# Designing an antibody Fv against an Entamoeba RWD domain-containing protein

Target: MSVKKPRFAVLLEDCENGQHGNLTFVSYFLQNEDDTSLSNWNGEFLFKDGSSLSFTVKCPEQYPAEVPEVTFKKVPRCTSKIQFNRNTISPVCQICKDWLNIDYNKRNLDALFTLIHDNLK

Starting Fv, numbered sequentially along each chain: VH: QVQLVQSGAEMKKPGASVKVSCKASGYTSTYNDLHWVRQAPGQGLEWMGWIFLARDTANYAQKFQDWVTMTRDTSINTAYMELRLRSDDTAVYYCARDMGPSSRGGKNDWGQGTLVTVSS VL: DIQMTQSPSFLSASVGDRVTITCRASQGIIFYGAWYQQKPGKAPKLLIYAARRLQRGVPSRFGGSGSGTEFTLTISSLQPEDFATYYCQQAVGGSVTFGPGTKVEIK

The two are predicted to dock like this:
Amino acid sequence: MSVKKPRFAVLLEDCENGQHGNLTFVSYFLQNEDDTSLSNWNGEFLFKDGSSLSFTVKCPEQYPAEVPEVTFKKVPRCTSKIQFNRNTISPVCQICKDWLNIDYNKRNLDALFTLIHDNLK
Amino acid sequence: QVQLVQSGAEMKKPGASVKVSCKASGYTSTYNDLHWVRQAPGQGLEWMGWIFLARDTANYAQKFQDWVTMTRDTSINTAYMELRLRSDDTAVYYCARDMGPSSRGGKNDWGQGTLVTVSS
Amino acid sequence: DIQMTQSPSFLSASVGDRVTITCRASQGIIFYGAWYQQKPGKAPKLLIYAARRLQRGVPSRFGGSGSGTEFTLTISSLQPEDFATYYCQQAVGGSVTFGPGTKVEIK
């Protein structure tokens, strides 16, 4: 059994991953670079046609045991695996369940955004 | 307002090392990278690597992998680039900081540059 | 590593001209492109980041466009102070490459 990463260690890795542009289809960053909680993020999905789709993320106190809250500026077209409560992805939708099934120490924002991106139309 | 102030010019011989400092003043976040970029006289810009300031994690350009070491001391807001010098390493060495991931690699703050001259 | 080319290498133009400089990458860099202006003896100055976004304090005559492997810097009406060398940059995956530069001279 592997030791579970502390919340702050996961969020610090999220900062590194966002900083270095590891995913070419999404960009994400802290809403305020002074925010030492590392919990509040802005981002946008980037599409080949040059369009983009803006969102915010709130990482809950129990992150990564609980899925981050992702809120879109404008609700996108997506598969049935993503369901929205107003502009926020419902935490009980299939992509959130899929994310929670990822090995605890591999749950991060890159993995979440990959699952979301794979389900945008 | 961030200012990056670098150490002064150096004259060195091949085989010696140089350690250039870059001190940040004003506001600085550690949740971003500090980059080192050099420019030989009359030449273009050459990226050497970055260090992620919140963690002692560095990534070097392949050309410099065995020659450069980047470190930092967050207690004094200072980063360092140490290079083992060869005769063709005469250049101005810059430190540069991006705005974080929102800039997507855009470097908005640059040090004044440090001339390192390598002569035999 | 991503390879970068830049064209033209050298450009001579008159005040008021529209100038376009093109950068090409060996693979996609969509929102990780940047443009810098450098004058002799000075550090580079960021003009455009995220391929298209104008840095604060940069005159509106500068613009960035493009996507994928090609992006451009446009100066809509060249001014005498725009004499400089211009560099493009990519930063995908935490690795940085600069283009070889375009020297712009004012006639």

Structures and outcomes alike are computed, so every verdict comes from a prediction rather than an assay.

## Round 1: VH S102I + VL Y32F

VH Ser102 rests on target Phe29, and VL Tyr32 on target Gly21. Should this variant be considered a downgrade from the starting design?

No, it is a large predicted upgrade and becomes the current lead. The pose shifts, placing Ile102 against target Ser27 and Phe32 against target Thr24 and Leu46. Both edits remove a hydroxyl, which may make burial against this surface easier.

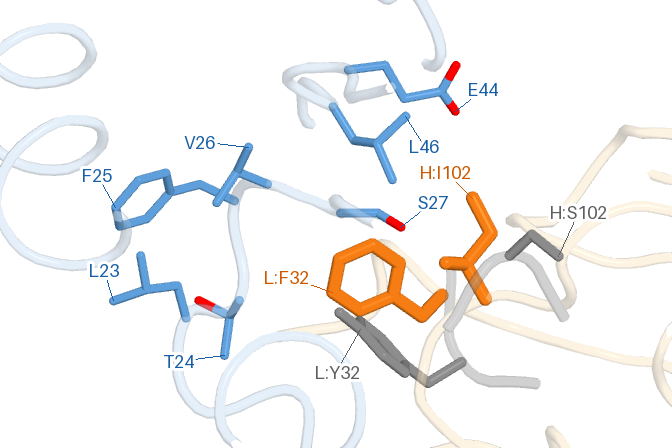
VL Y32F and VH S102I near target Thr24, Ser27 and Leu46, with old side chains gray, new ones orange and target residues blue. Only one of the repeated predictions is pictured each time, with dashes for its possible hydrogen bonds; the text follows the consensus of the predictions, so the two can differ.

## Round 2: VH W50M + F52R, VL R52N + G93T

VH Trp50 packs against target His20, and VH Phe52 against Leu12, Cys15 and Glu16. VL Arg52 meets target Gly50, while VL Gly93 grazes His20 through Asn22. Is predicted binding increased, decreased or unchanged?

Sharply decreased. No reliable pose emerges, so new contacts are unknown. Losing two rings that cover the target's helical surface is a plausible cause.

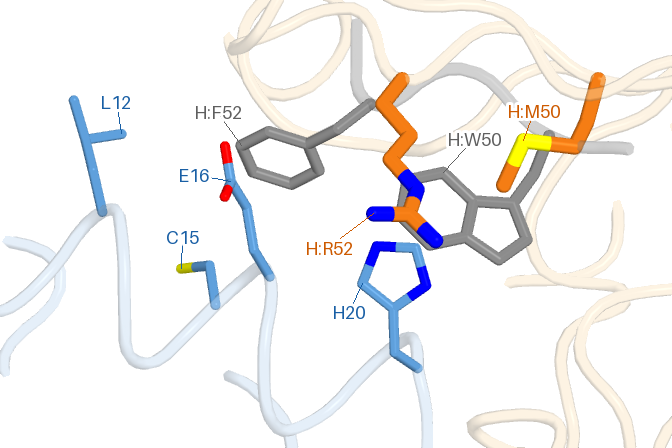
VH F52R and W50M near target Leu12, Glu16 and His20.

## Round 3: VH Y27N + I102A, VL F32Y + V92P

VH Tyr27 brushes target Glu33, and VH Ile102 contacts Ser27. VL Phe32 covers target Thr24 and Leu46, and VL Val92 grazes Thr24. Do these edits help or harm modelled binding?

They harm it badly. In a shifted pose, Tyr32 returns to target Gly21 and hydrogen-bonds to Gly18's backbone, while Ala102 meets target Glu33. VL Phe31 loses target Phe47 and Lys48. Undoing the nonpolar gains of round 1 probably contributes.

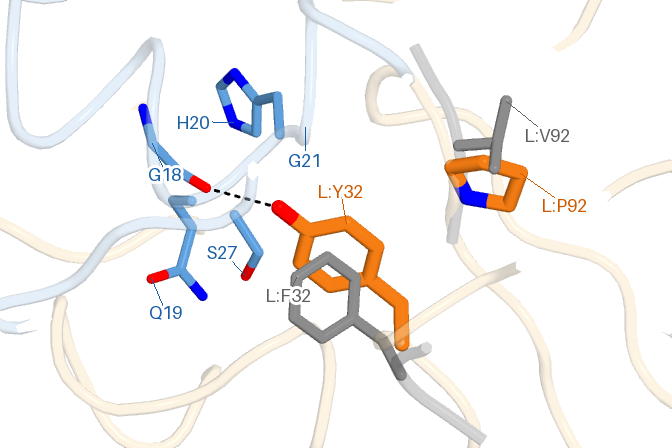
VL F32Y and V92P near target Gly18, His20 and Gly21, with the old binder laid onto the new pose.

## Round 4: VH D33K, VL G28Q + G94L

VH Asp33 hydrogen-bonds to target Gln19 and His20. VL Gly94 bonds backbone to backbone with that histidine, and VL Gly28 has no steady contact. Is this a downgrade from the current lead?

Yes, a large predicted one, with no trustworthy pose. Reversing a charge and adding bulk beside target His20 may disrupt its hydrogen bonds from both sides.

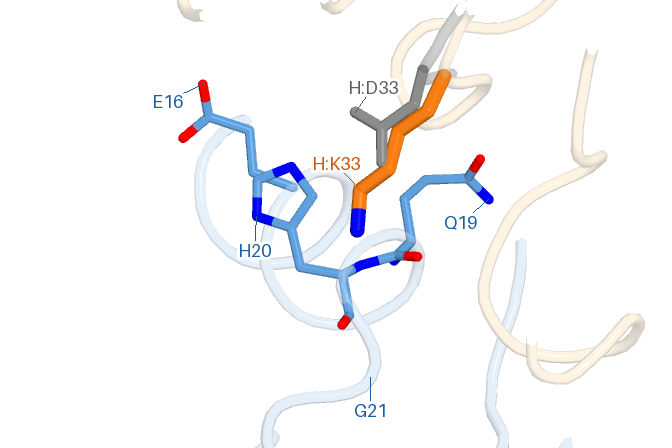
VH D33K near target Gln19 and His20, laid onto the earlier pose.

## Round 5: VH Y27G + F52D, VL G28L

VH Tyr27 skims target Glu33, VH Phe52 covers Leu12, Cys15 and Glu16, and VL Gly28 has no regular partner. Does expected binding rise, fall or hold?

It falls steeply, and the pose is unresolved. Asp52 would put a negative charge beside target Glu16 and a leucine. Like round 2, this suggests the site prefers a nonpolar ring.

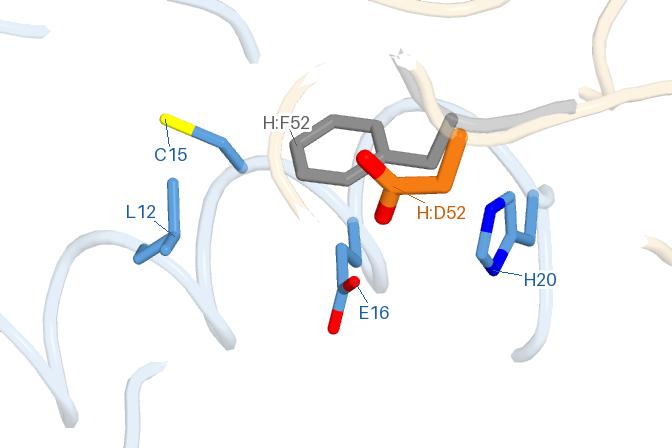
VH F52D near target Leu12, Cys15 and Glu16, laid onto the earlier pose.

## Round 6: VH R104G + K107I, VL F31Y + F32S

VH Arg104 leans on target Phe29, and VH Lys107 grazes Leu30 and Glu33. VL Phe31 spans target Leu46 through Lys48, and VL Phe32 covers Thr24 and Leu46. Does this set help or hurt?

It hurts predicted binding greatly, leaving no dependable pose. Gly104 and Ser32 both give up packing surface, a likely cost.

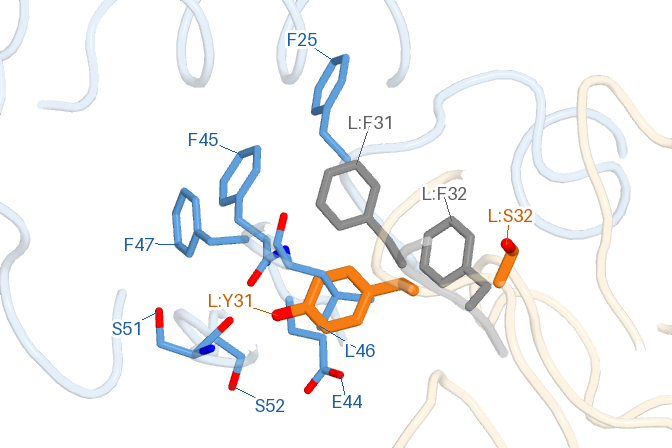
VL F31Y and F32S near target Phe25, Leu46 and Phe47, laid onto the earlier pose.

## Round 7: VH Y31H + D33Q, VL I29V

VH Tyr31 sits among target Phe8, Leu12, Cys15 and Leu38. VH Asp33 bonds to target Gln19 and His20, and VL Ile29 touches Thr24. Is this a step down?

Yes, a long predicted step down, without a credible pose. Histidine may be too polar for that hydrophobic patch, and glutamine lacks aspartate's charge and compactness.

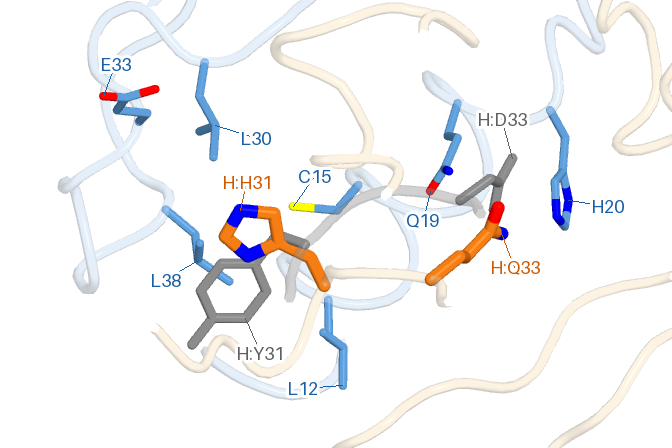
VH Y31H and D33Q near target Leu12, Gln19, His20 and Leu38.

## Round 8: VH T57H + R104I + K107N

VH Thr57 hydrogen-bonds to target Glu16, VH Arg104 rests on Phe29, and VH Lys107 brushes Leu30 and Glu33. Is modelled binding increased, decreased or unchanged?

Decreased. His57 keeps the bond and Ile104 meets target Ser27, but the pose moves and VH Ser29 loses target Glu33. Removing two positive charges near an acidic loop may contribute.

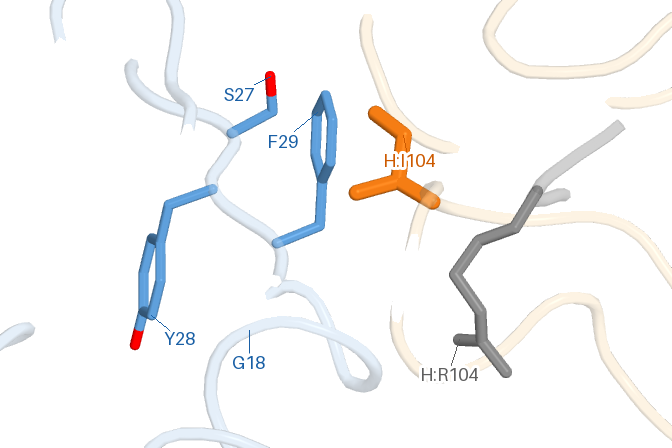
VH R104I near target Ser27 and Phe29, with the old binder laid onto the new pose.

## Round 9: VH S29N + D98G, VL I29R + R52N

VH Ser29 bonds to target Glu33's backbone, and VH Asp98 grazes Gln19. VL Ile29 and Arg52 contact target Thr24 and Gly50, respectively. Do the edits help or harm?

Neither, really: predicted binding is about the same, and the current lead stays. All four positions lose or loosen their contacts, but VH Thr28 and Tyr31 gain backbone hydrogen bonds to target Asp34 and Gln19, perhaps compensating.

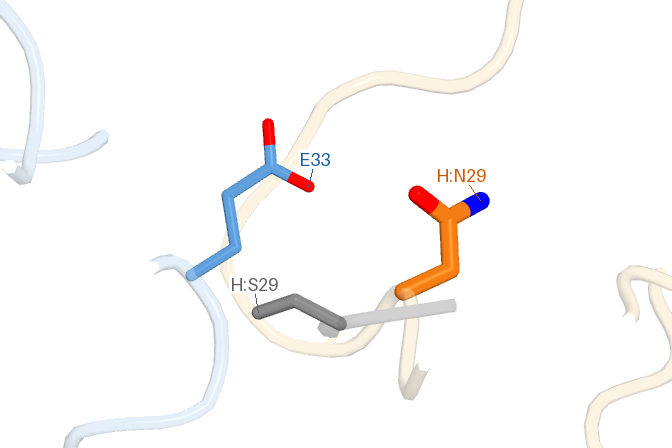
VH S29N near target Glu33.

## Round 10: VH N32R + A54F, VL I30G

VH Asn32 just reaches target Gln19, and VH Ala54 just reaches Leu12. VL Ile30 has no steady contact. Should this count as a downgrade?

No, it is a predicted upgrade and becomes the current lead. Arg32 forms a salt bridge with target Glu33, Phe54 packs against target Phe8 and Leu12, and Gly30 skims target Thr24. Matching charge to charge and a ring to a hydrophobic patch likely helps, though neither edit is tested alone.

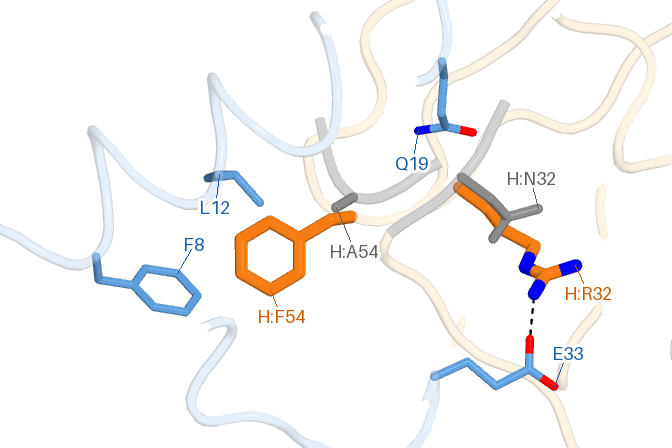
VH A54F and N32R near target Phe8, Leu12 and Glu33.

## Round 11: VH Y31R + G100T + P101L, VL F32K

VH Tyr31 contacts target Phe8, Leu12, Thr36 and Leu38, with a backbone bond to Gln19. VH Gly100 grazes target Gln19, VH Pro101 lies along Gln19 through Gly21, and VL Phe32 touches Gly21 and Thr24. Does predicted binding rise, fall or hold?

It falls sharply. Arg31, Thr100 and Lys32 all add hydrogen bonds to the target's backbone, but Arg31 loses target Phe8 and Thr36, and Leu101 has no steady contact. The new bonds probably cannot repay lost packing and partly buried charges.

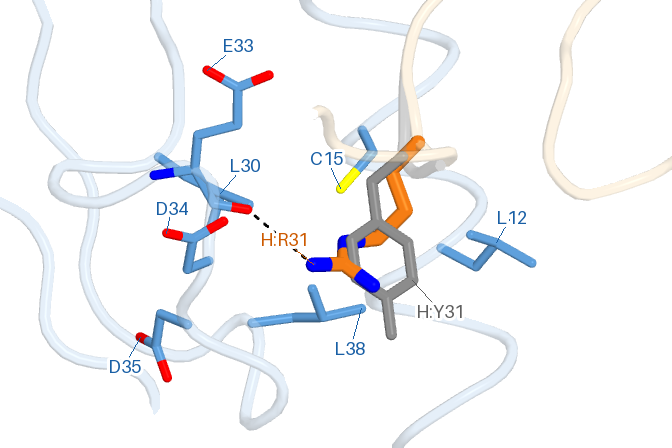
VH Y31R near target Leu12, Glu33 and Leu38.

## Round 12: VH D33T, VL F31Y + A91S

VH Asp33 bonds to target Gln19 and His20. VL Phe31 covers target Leu46 through Lys48, and VL Ala91 brushes His20 and Gly21. Is this a help or a harm?

A large predicted harm. Tyr31 keeps the packing and adds bonds to the backbone of target Phe47 and Lys48, while Ser91 changes little. Thr33 holds target Gln19 but loses His20, the likeliest cost given the poor showing of the other Asp33 replacements.

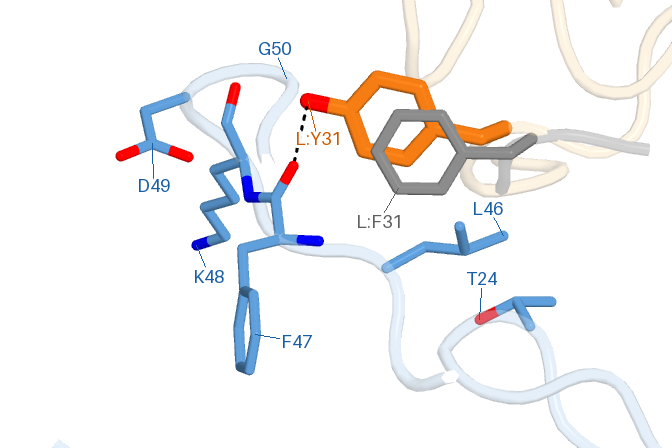
VL F31Y near target Leu46, Phe47 and Lys48.

## Round 13: VH Y31F + P101R, VL F31N + A91L

VH Tyr31 covers target Phe8, Leu12, Thr36 and Leu38, and VH Pro101 lies along Gln19 through Gly21. VL Phe31 spans target Leu46 through Lys48, and VL Ala91 grazes His20 and Gly21. Is this a downgrade from the current lead?

No, it is a predicted upgrade and takes over as the lead. VH Phe31 keeps the tyrosine's contacts, and Arg101 bonds to target Leu23's backbone. VL Asn31 retains target Leu46 and bonds to Phe47's backbone, while Leu91 makes only light contact. Adding hydrogen bonds while preserving the central hydrophobic packing may explain the gain.

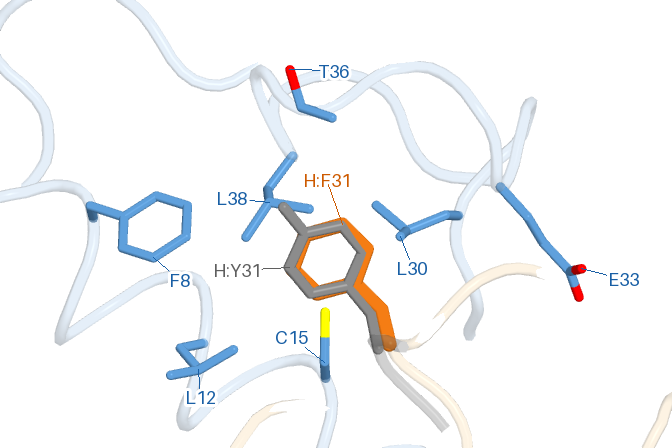
VH Y31F near target Phe8, Leu12, Thr36 and Leu38.

## Round 14: VH F54L + VL G94S

VH Phe54 packs against target Phe8 and Leu12, and VL Gly94 bonds backbone to backbone with target His20. Is expected binding increased, decreased or unchanged?

Decreased. Leu54 keeps target Leu12 but misses Phe8, and Ser94 loses the bond to His20. Either loss could be responsible.

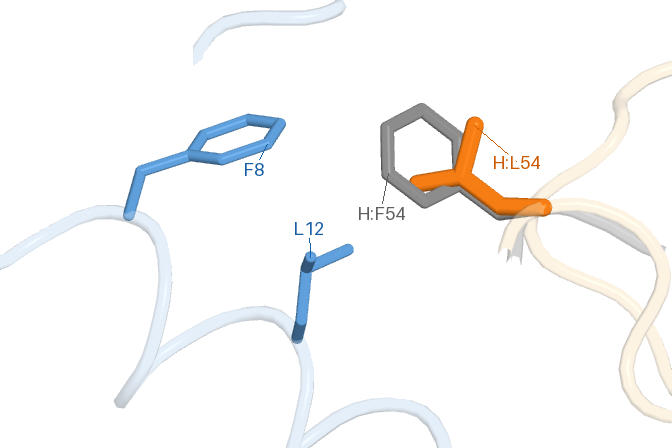
VH F54L near target Phe8 and Leu12.

## What this target wants

The best design comes from round 13 and is predicted to bind far better than the start. It carries VH Y31F + N32R + A54F + P101R + S102I and VL I30G + F31N + Y32F + A91L.

Final sequence: VH: QVQLVQSGAEMKKPGASVKVSCKASGYTSTFRDLHWVRQAPGQGLEWMGWIFLFRDTANYAQKFQDWVTMTRDTSINTAYMELRLRSDDTAVYYCARDMGRISRGGKNDWGQGTLVTVSS VL: DIQMTQSPSFLSASVGDRVTITCRASQGIGNFGAWYQQKPGKAPKLLIYAARRLQRGVPSRFGGSGSGTEFTLTISSLQPEDFATYYCQQLVGGSVTFGPGTKVEIK

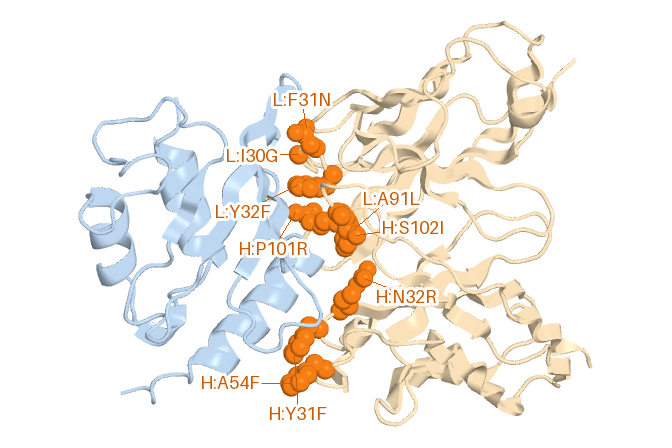
The final complex, with the target pale blue, the binder pale orange and side chains that differ from the start as orange spheres.

Because edits come in groups, individual preferences are inferences. The predictions favor phenylalanines at VH 31, 52 and 54 over the hydrophobic patch around target Phe8, Leu12 and Leu38. They also favor nonpolar packing from VL Phe32 near target Thr24 and Leu46, and from VH Ile102 on target Phe29.

Target His20 is best served by VH Asp33's hydrogen bond, VH Trp50's ring and the backbones of VL Gly93 and Gly94. Around these contacts, arginines at VH 32, VH 55 and VL 53 pair with target Glu33, Glu16 and Glu44, respectively, while VH Arg101 and VL Asn31 bond to the target's backbone.

The predictions argue against replacing VH Asp33, enlarging those two glycines, or putting charges in place of the rings at VH 31, VH 52 and VL 32, even when doing so adds hydrogen bonds.